A nanobody against a DNA polymerase sliding clamp

The target was a DNA polymerase sliding clamp from Thermoprotei, or possibly one domain of it: MTVKCEAYLVEEALQSIKNALLKYLQASCKRVLAMVRLTGQRRVRIDFYGLYNYYEGTESFPRFIDAYSYAVQCTSLDTVSQVLGGVVSEGGESGYQLVLSIERFEDVCREVSIQSEEQS

The starting binder was a nanobody of 122 residues: QVQLQESGGGLVQPGGSLTLSCAASGYFFGKVIMGWFRQAPGKENEGVAAIKANTSKTTYADSVKGRFTISRDNAKDTVYLRMNSLKPEDTAIYYCASAYPSGSDNEILAYWGQGTQVTVSS

In silico complex, binder last:
Amino acid sequence: MTVKCEAYLVEEALQSIKNALLKYLQASCKRVLAMVRLTGQRRVRIDFYGLYNYYEGTESFPRFIDAYSYAVQCTSLDTVSQVLGGVVSEGGESGYQLVLSIERFEDVCREVSIQSEEQS
Amino acid sequence: QVQLQESGGGLVQPGGSLTLSCAASGYFFGKVIMGWFRQAPGKENEGVAAIKANTSKTTYADSVKGRFTISRDNAKDTVYLRMNSLKPEDTAIYYCASAYPSGSDNEILAYWGQGTQVTVSS
Repeated sequence: MTVKCEAYLVEEALQSIKNALLKYLQASCKRVLAMVRLTGQRRVRIDFYGLYNYYEGTESFPRFIDAYSYAVQCTSLDTVSQVLGGVVSEGGESGYQLVLSIERFEDVCREVSIQSEEQS
Repeated sequence: QVQLQESGGGLVQPGGSLTLSCAASGYFFGKVIMGWFRQAPGKENEGVAAIKANTSKTTYADSVKGRFTISRDNAKDTVYLRMNSLKPEDTAIYYCASAYPSGSDNEILAYWGQGTQVTVSS
């Protein structure tokens, strides 16, 4: 089945999954970094299950996976990965995961902290 | 929905011992890494201990090595932190954390509980 791709829906899908990631990071960054420093990990892996709790559904995309699937089908896995700031791949208990280097994770966490202060 | 519930905190004298427990529900516990981190008033979060699900490899912060022991019971979906020789500087809220492992050492803590208070006072 060919999905009907419309620019406004692609933008909505990408924004909604990006927002879930940002909310996850606002809640998680300091704690994840504390454990990363302990373990010496070089990369951070986020199972999509960790993002589902931070996803706010839209009429078009009630679930995170609905928005994700639409965005991938209508753009590409590489485009969605770039929007999320890492590499999306198969894996984990949800079947999907986002992987970032620790350096990239730290950068995104810094950006989220700045955005939160400017919006408050 | 993943849920973590910490327990076992309390007030203890210096030199004393406590064992913290973290019960997990909502997913298969035997495939996740488990860890503990703590936050004292006015301090940043500090990773304390971690244990990998598949290898049982443990890692400890230098400040607790030799005094704390992390262990897990996959049949009960529970991780433990046995804390011996407690010091006032161990006073903090202790949080349990879990993460889904990958096929490499790129494991991430994705969930944590509400915390349990440990107070070590002279």

The site spanned a helix and nearby strands and loops. The binder's framework residues Phe37, Asn45, Tyr95 and Trp112 gathered around the target's helical Arg31, while its third hypervariable loop, CDR3, reached target Gln41, Val44, Arg45 and Glu93. Numbering is sequential along each chain and follows no antibody scheme.

All structures and effects here were predicted, and none was measured. Each candidate added swaps to the reference, meaning the best design so far.

The first candidate carried P101G and L109H. Binder Pro101 had grazed target Arg45, and binder Leu109 had no lasting partner. The predicted verdict was neutral for binding, so the reference stood. His109 now brushed Arg45, and binder Gln1 reached target Tyr49, but binder Tyr100 left target Glu93. Gains and losses may have cancelled.

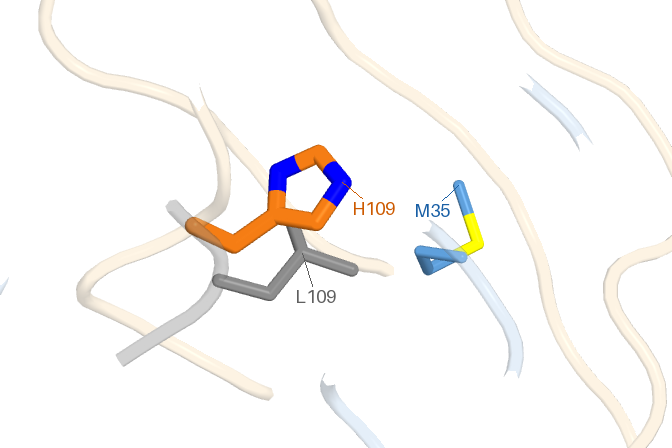
L109H with target Met35, showing the old side chain in gray, the new in orange and the target in blue. Dashes in these pictures mark polar contacts in a single prediction; the discussion ignores those that don't recur across predictions.

Next came P101E, S102Q and Y111L. Binder Ser102 had rested on target Arg45, Pro101 had grazed it, and binder Tyr111 had skimmed target Tyr49 and Gly50. Predicted affinity came out even, and the swaps were dropped. Of the new residues, only Gln102 touched the target, and lightly. Binder Asp105 gained a salt bridge to target Arg43, and binder Asn106 engaged target Gln41, without evident benefit.

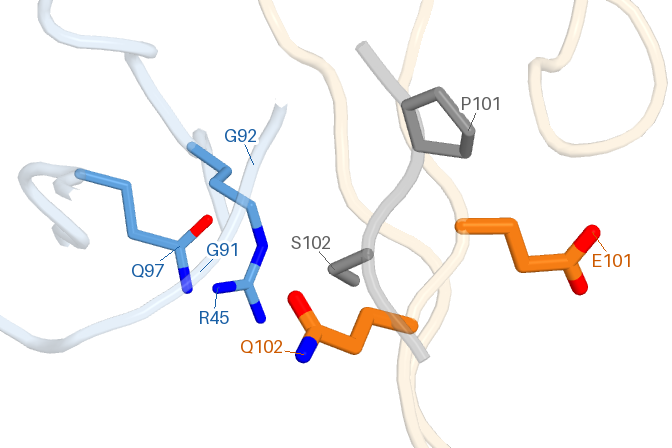
S102Q and P101E with target Arg45, Gly91, Gly92 and Gln97.

S102Y and A110Y enlarged a binder serine lying on target Arg45 and an alanine just reaching target Tyr24. What the pair did was boost predicted binding, and it became the reference. Tyr102 stayed against Arg45, while Tyr110 lay on target Met35 and hydrogen-bonded to target Gln41, though binder Glu107 lost its backbone bond there. The rings probably covered more surface, but neither swap was tested alone.

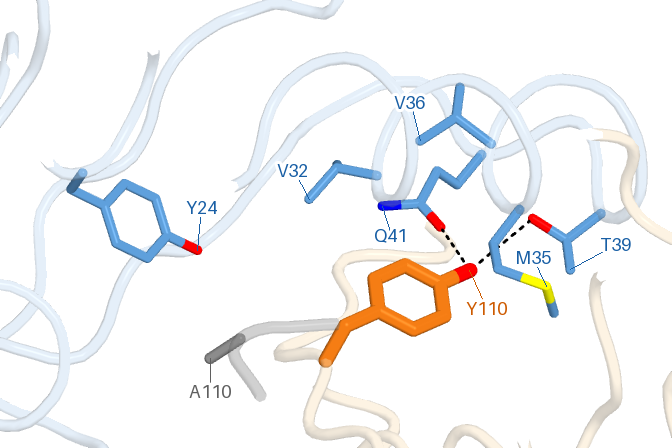
A110Y with target Tyr24, Val32, Met35, Val36, Thr39 and Gln41.

Y100W, S104E and L109D followed. Binder Tyr100 had hydrogen-bonded to target Glu93, Ser104 had been free, and Leu109 had leaned on target Asp47. This mutant was expected to bind just as the reference did, and was set aside. Trp100 and Glu104 found no partners. Asp109 formed a salt bridge with target Arg45 but sat near the negative Asp47, so repulsion may have offset attraction.

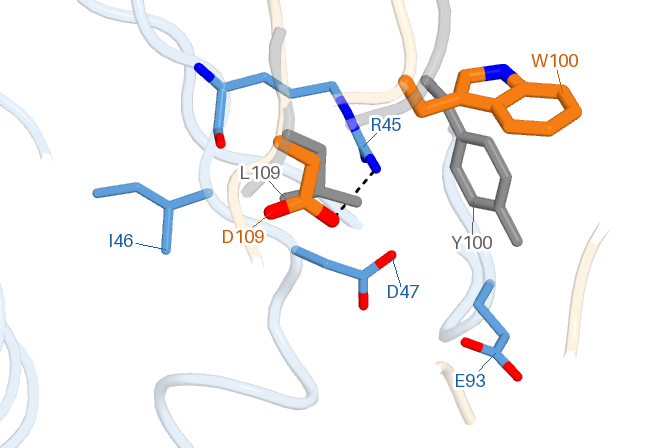
L109D and Y100W with target Arg45, Ile46, Asp47 and Glu93.

Y110P and Y111V removed two binder tyrosines, the first engaged with target Met35 and Gln41, the second unengaged. The change was predicted to destabilize binding and was discarded. The binder could not be placed reliably, so its new contacts were unknown. Proline lacks tyrosine's aromatic ring and hydroxyl and restricts the backbone, any of which might have mattered.

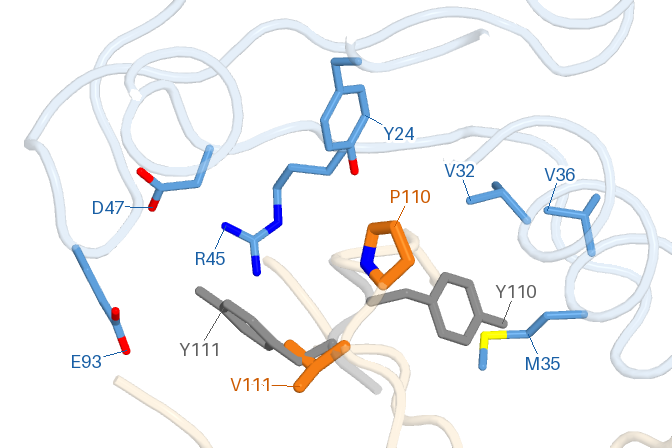
Y110P and Y111V with target Tyr24, Val32, Met35, Val36 and Arg45.

Another candidate combined G30S, Y100V and I108L. Binder Gly30 had no regular contact, Tyr100 had bonded to target Glu93, and Ile108 had paired its backbone with that of target Arg45. Modelled affinity finished level with the reference, which remained. Ser30 stayed free, and Val100 and Leu108 only brushed Arg45, suggesting that the lost bonds were dispensable here.

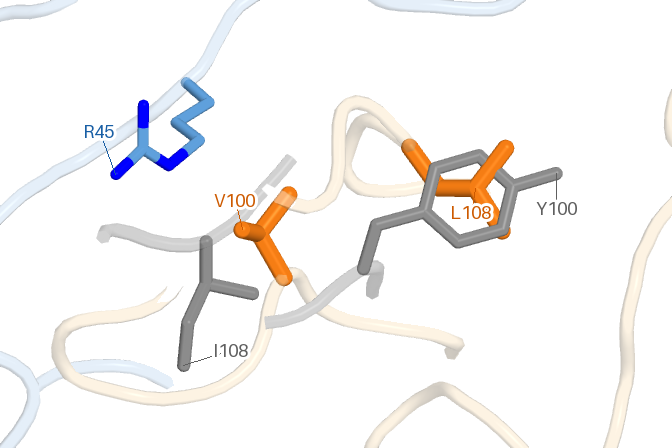
I108L and Y100V with target Arg45, the old binder overlaid on the new pose.

D105E, N106Y and L109K came next. Binder Asp105 had formed a salt bridge with target Arg43, Asn106 had skimmed target Gln41 and Arg43, and Leu109 had touched target Asp47. In effect, the swaps left predicted binding as it was, and none was kept. Glu105 paired with target Arg45, Tyr106 engaged Gln41, and Lys109 paired with target Glu93. Salt bridges must repay the cost of shedding water, and perhaps these only broke even.

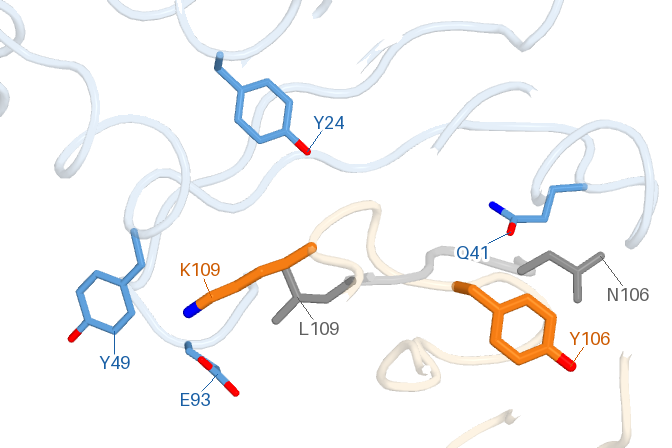
L109K and N106Y with target Tyr24, Gln41, Tyr49 and Glu93, the old binder overlaid on the new pose.

T59R, E107R and I108K each introduced a positive side chain. Binder Thr59 had rested on target Leu38, Glu107 had grazed target Arg43 and Arg45, and Ile108 had bonded to the Arg45 backbone. The mutant was expected to bind far less avidly and was rejected. No dependable arrangement emerged. Repulsion from the target's arginines was a plausible cause, though no single swap could be blamed.

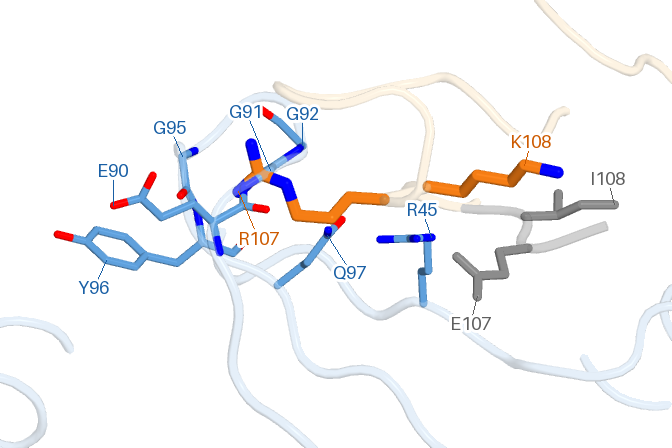
E107R and I108K with target Arg45, Glu90, Gly92 and Gln97, the variant overlaid on the earlier pose.

G35T, I108Y and Y111N were then tried. Binder Gly35 had lightly touched target Met35, Ile108 had its backbone bond to target Arg45, and Tyr111 had no stable partner. The computed verdict was destabilizing, so the reference held. The binder's placement was uncertain, leaving no contacts to explain the result. Crowding by the larger threonine or tyrosine was one possibility.

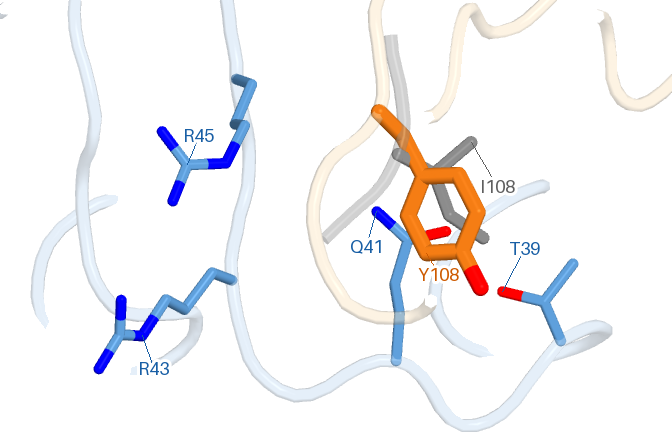
I108Y with target Thr39, Gln41, Arg43 and Arg45.

E107A and L109H replaced the binder glutamate skimming target Arg43 and Arg45 and the leucine against target Asp47. Predicted affinity came out ahead, making this the reference. Ala107 made a backbone hydrogen bond to target Gln41. His109 lay against target Tyr24 and Asp47 and paired backbones with Arg45, while binder Tyr100 lost its hydrogen bond to target Glu93. The loop seemed to fit the strand better. Since L109H had appeared in a neutral candidate, any benefit from it probably depended on its neighbours.

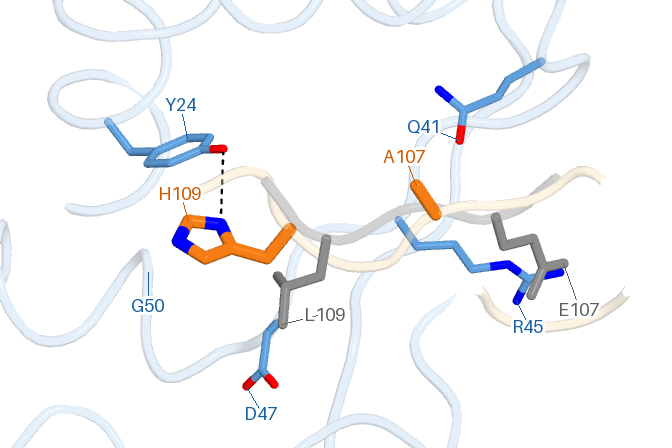
E107A and L109H with target Tyr24, Gln41, Arg45, Asp47 and Gly50, the old binder overlaid on the new pose.

H109N and Y110S altered that histidine, with its contacts to target Tyr24, Arg45 and Asp47, and the binder tyrosine spanning target Met35 and Gln41. What they did was sharply reduce predicted binding, and the candidate was dropped. Its position on the target was unresolved. Serine may have been too short to replace tyrosine, but this pair could not separate the two effects.

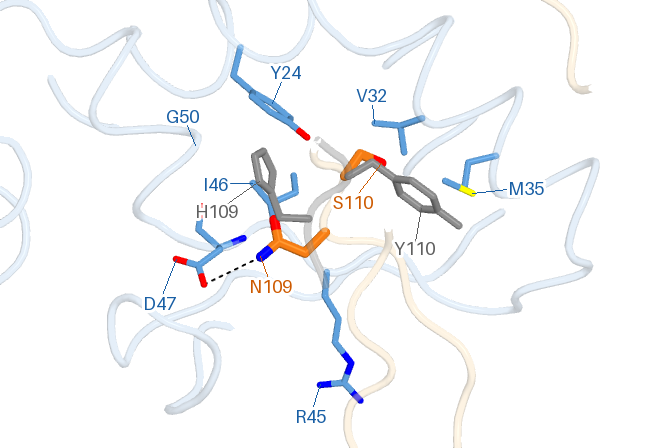
H109N and Y110S with target Tyr24, Val32, Met35, Arg45 and Asp47.

V32K and I108L changed binder Val32, which had no persistent contact, and Ile108, now resting on target Arg45 and Gly92. This mutant was expected to bind more avidly and became the reference. Lys32 remained unengaged, while Leu108 kept both contacts and added target Asp47 and Gln97. Leucine's different branching plausibly suited the remodelled loop, although I108L had been in a neutral candidate earlier and Lys32 could have helped indirectly.

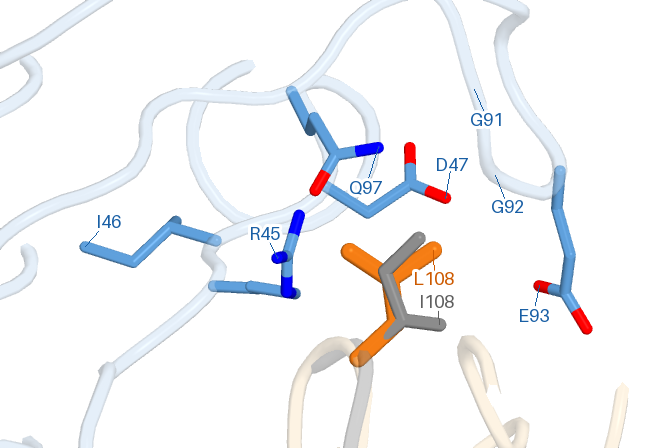
I108L with target Arg45, Asp47, Gly92 and Gln97.

Y100W and Y110H exchanged aromatic rings. Binder Tyr100 had only grazed target Glu93, while Tyr110 had covered target Met35 and Val36 and bonded to target Gln41. The predicted verdict was strongly destabilizing, and neither swap was retained. Trp100 met target Gly92 and Glu93, but His110 turned to target Tyr24, Asp47 and Gly50. Binder Leu108 left target Arg45 and Asp47, and binder Tyr95 lost its hydrogen bond to target Arg31. Losing the tyrosine's hold on the helix may have unsettled the wider interface.

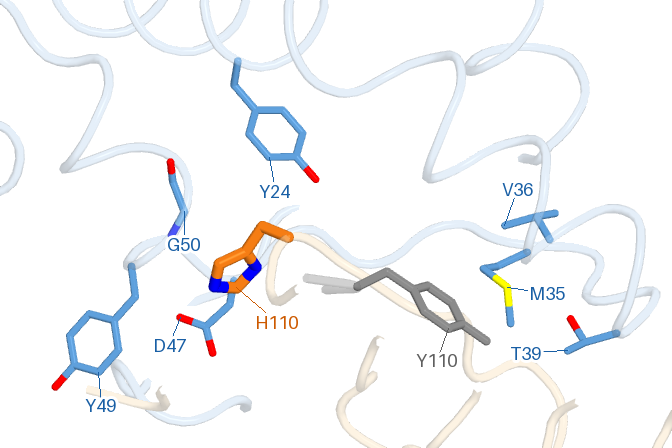
Y110H with target Tyr24, Met35, Val36, Asp47 and Gly50.

Y102S, L108E and Y110F followed. Binder Tyr102 and Leu108 had both touched target Arg45 and Gln97, and Tyr110 had linked target Met35, Val36 and Gln41. Computed affinity came out behind, so the reference stayed. Phe110 preserved the helix contacts but had no hydroxyl for Gln41. Ser102 lost touch, and Glu108 only skimmed Gln41 and Arg45. Any of these losses could have contributed.

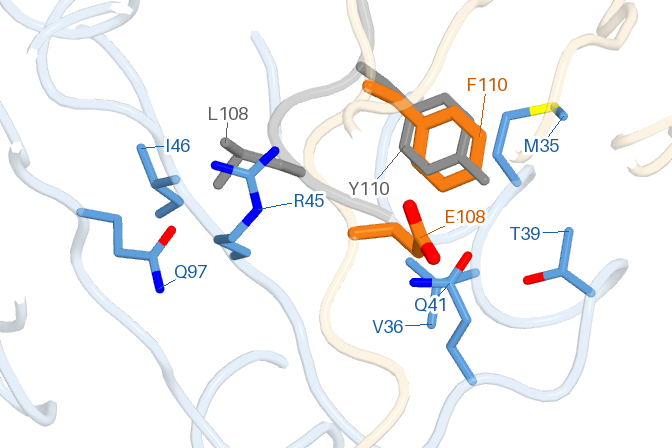
L108E and Y110F with target Met35, Val36, Gln41, Arg45 and Gln97.

F29Y and T55S were conservative swaps at binder positions in CDR1 and CDR2 that had no lasting target contact. They essentially left predicted binding unchanged, and the candidate was not adopted. Neither new residue engaged the target, which probably explained the result.

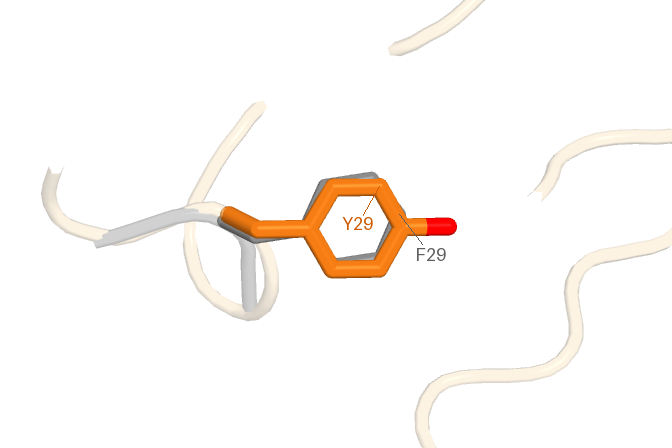
F29Y, with no target residue near enough to draw.

T55S returned alongside N106D and H109N. Binder Thr55 had been free, Asn106 had rested on target Arg45, and His109 had engaged target Tyr24, Arg45 and Asp47. The mutant was expected to bind more avidly and took over as the reference. Asp106 added a salt bridge to Arg45. Asn109 kept the backbone pairing, lay against target Ile46 and Asp47, and hydrogen-bonded to the Asp47 backbone. These two were likelier contributors than the unengaged Ser55, and the result suggested that Y110S had driven the earlier loss with H109N.

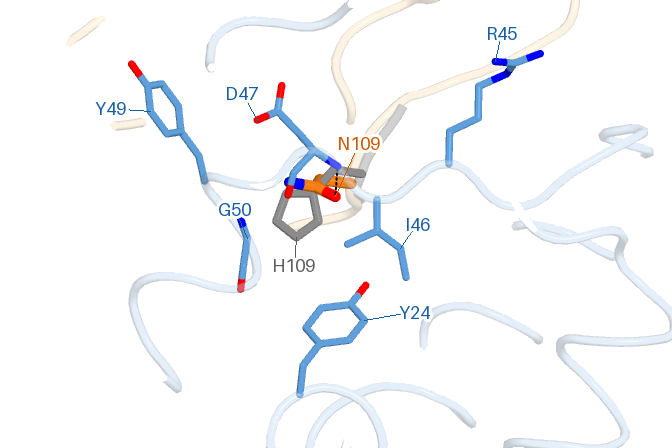
H109N with target Tyr24, Arg45, Ile46, Asp47, Tyr49 and Gly50.

Y100K and D106T replaced the binder tyrosine on target Glu93 and the aspartate paired with target Arg45. The modelled verdict was neutral, leaving the reference in place. Lys100 still touched Glu93, and Thr106 hydrogen-bonded to Arg45, so a negative charge at binder position 106 appeared optional.

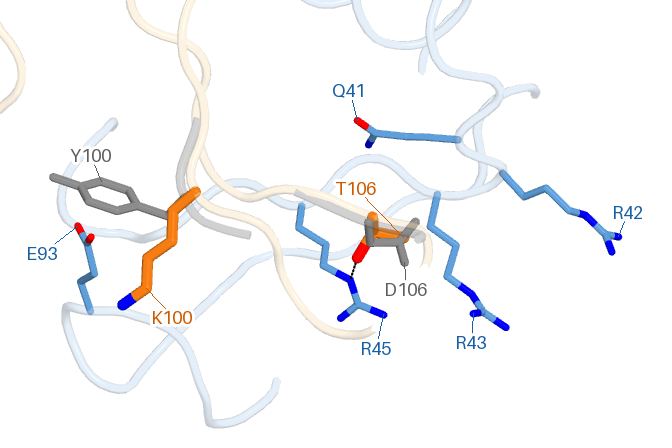
D106T and Y100K with target Gln41, Arg42, Arg43, Arg45 and Glu93.

The best design overall, predicted to bind far better than the start, was: QVQLQESGGGLVQPGGSLTLSCAASGYFFGKKIMGWFRQAPGKENEGVAAIKANSSKTTYADSVKGRFTISRDNAKDTVYLRMNSLKPEDTAIYYCASAYPYGSDDALNYYWGQGTQVTVSS

It carried V32K, T55S, S102Y, N106D, E107A, I108L, L109N and A110Y, and its interface was modelled with confidence.

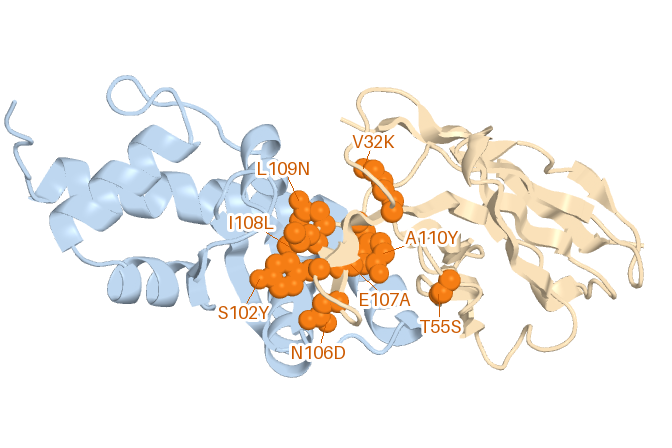
The whole final complex, with the target pale blue, the binder pale orange and side chains that differ from the start as orange spheres.

The predictions favored a binder that held both the target's helix and the strand containing Arg45. On the helix, binder Phe37, Asn45, Tyr95 and Trp112 surrounded target Arg31, although these were never varied. Binder position 110 was best served by tyrosine, with a ring for target Met35 and a hydroxyl for target Gln41. Every candidate that replaced it fared worse, always with other swaps present.

Along the strand, the favored binder had an aromatic Tyr102 and a hydrophobic Leu108 against target Arg45 and Gln97, a small Ala107, and an Asn109 that hydrogen-bonded to the target backbone. Binder position 106 accepted aspartate or threonine as a polar partner for Arg45, and position 100 tolerated quite different side chains. The predictions argued against removing Tyr110 or clustering positive charge near the target's arginines and, less firmly, against charged or bulky aromatic residues at binder position 108. Close packing and backbone hydrogen bonds appeared more dependable than extra salt bridges.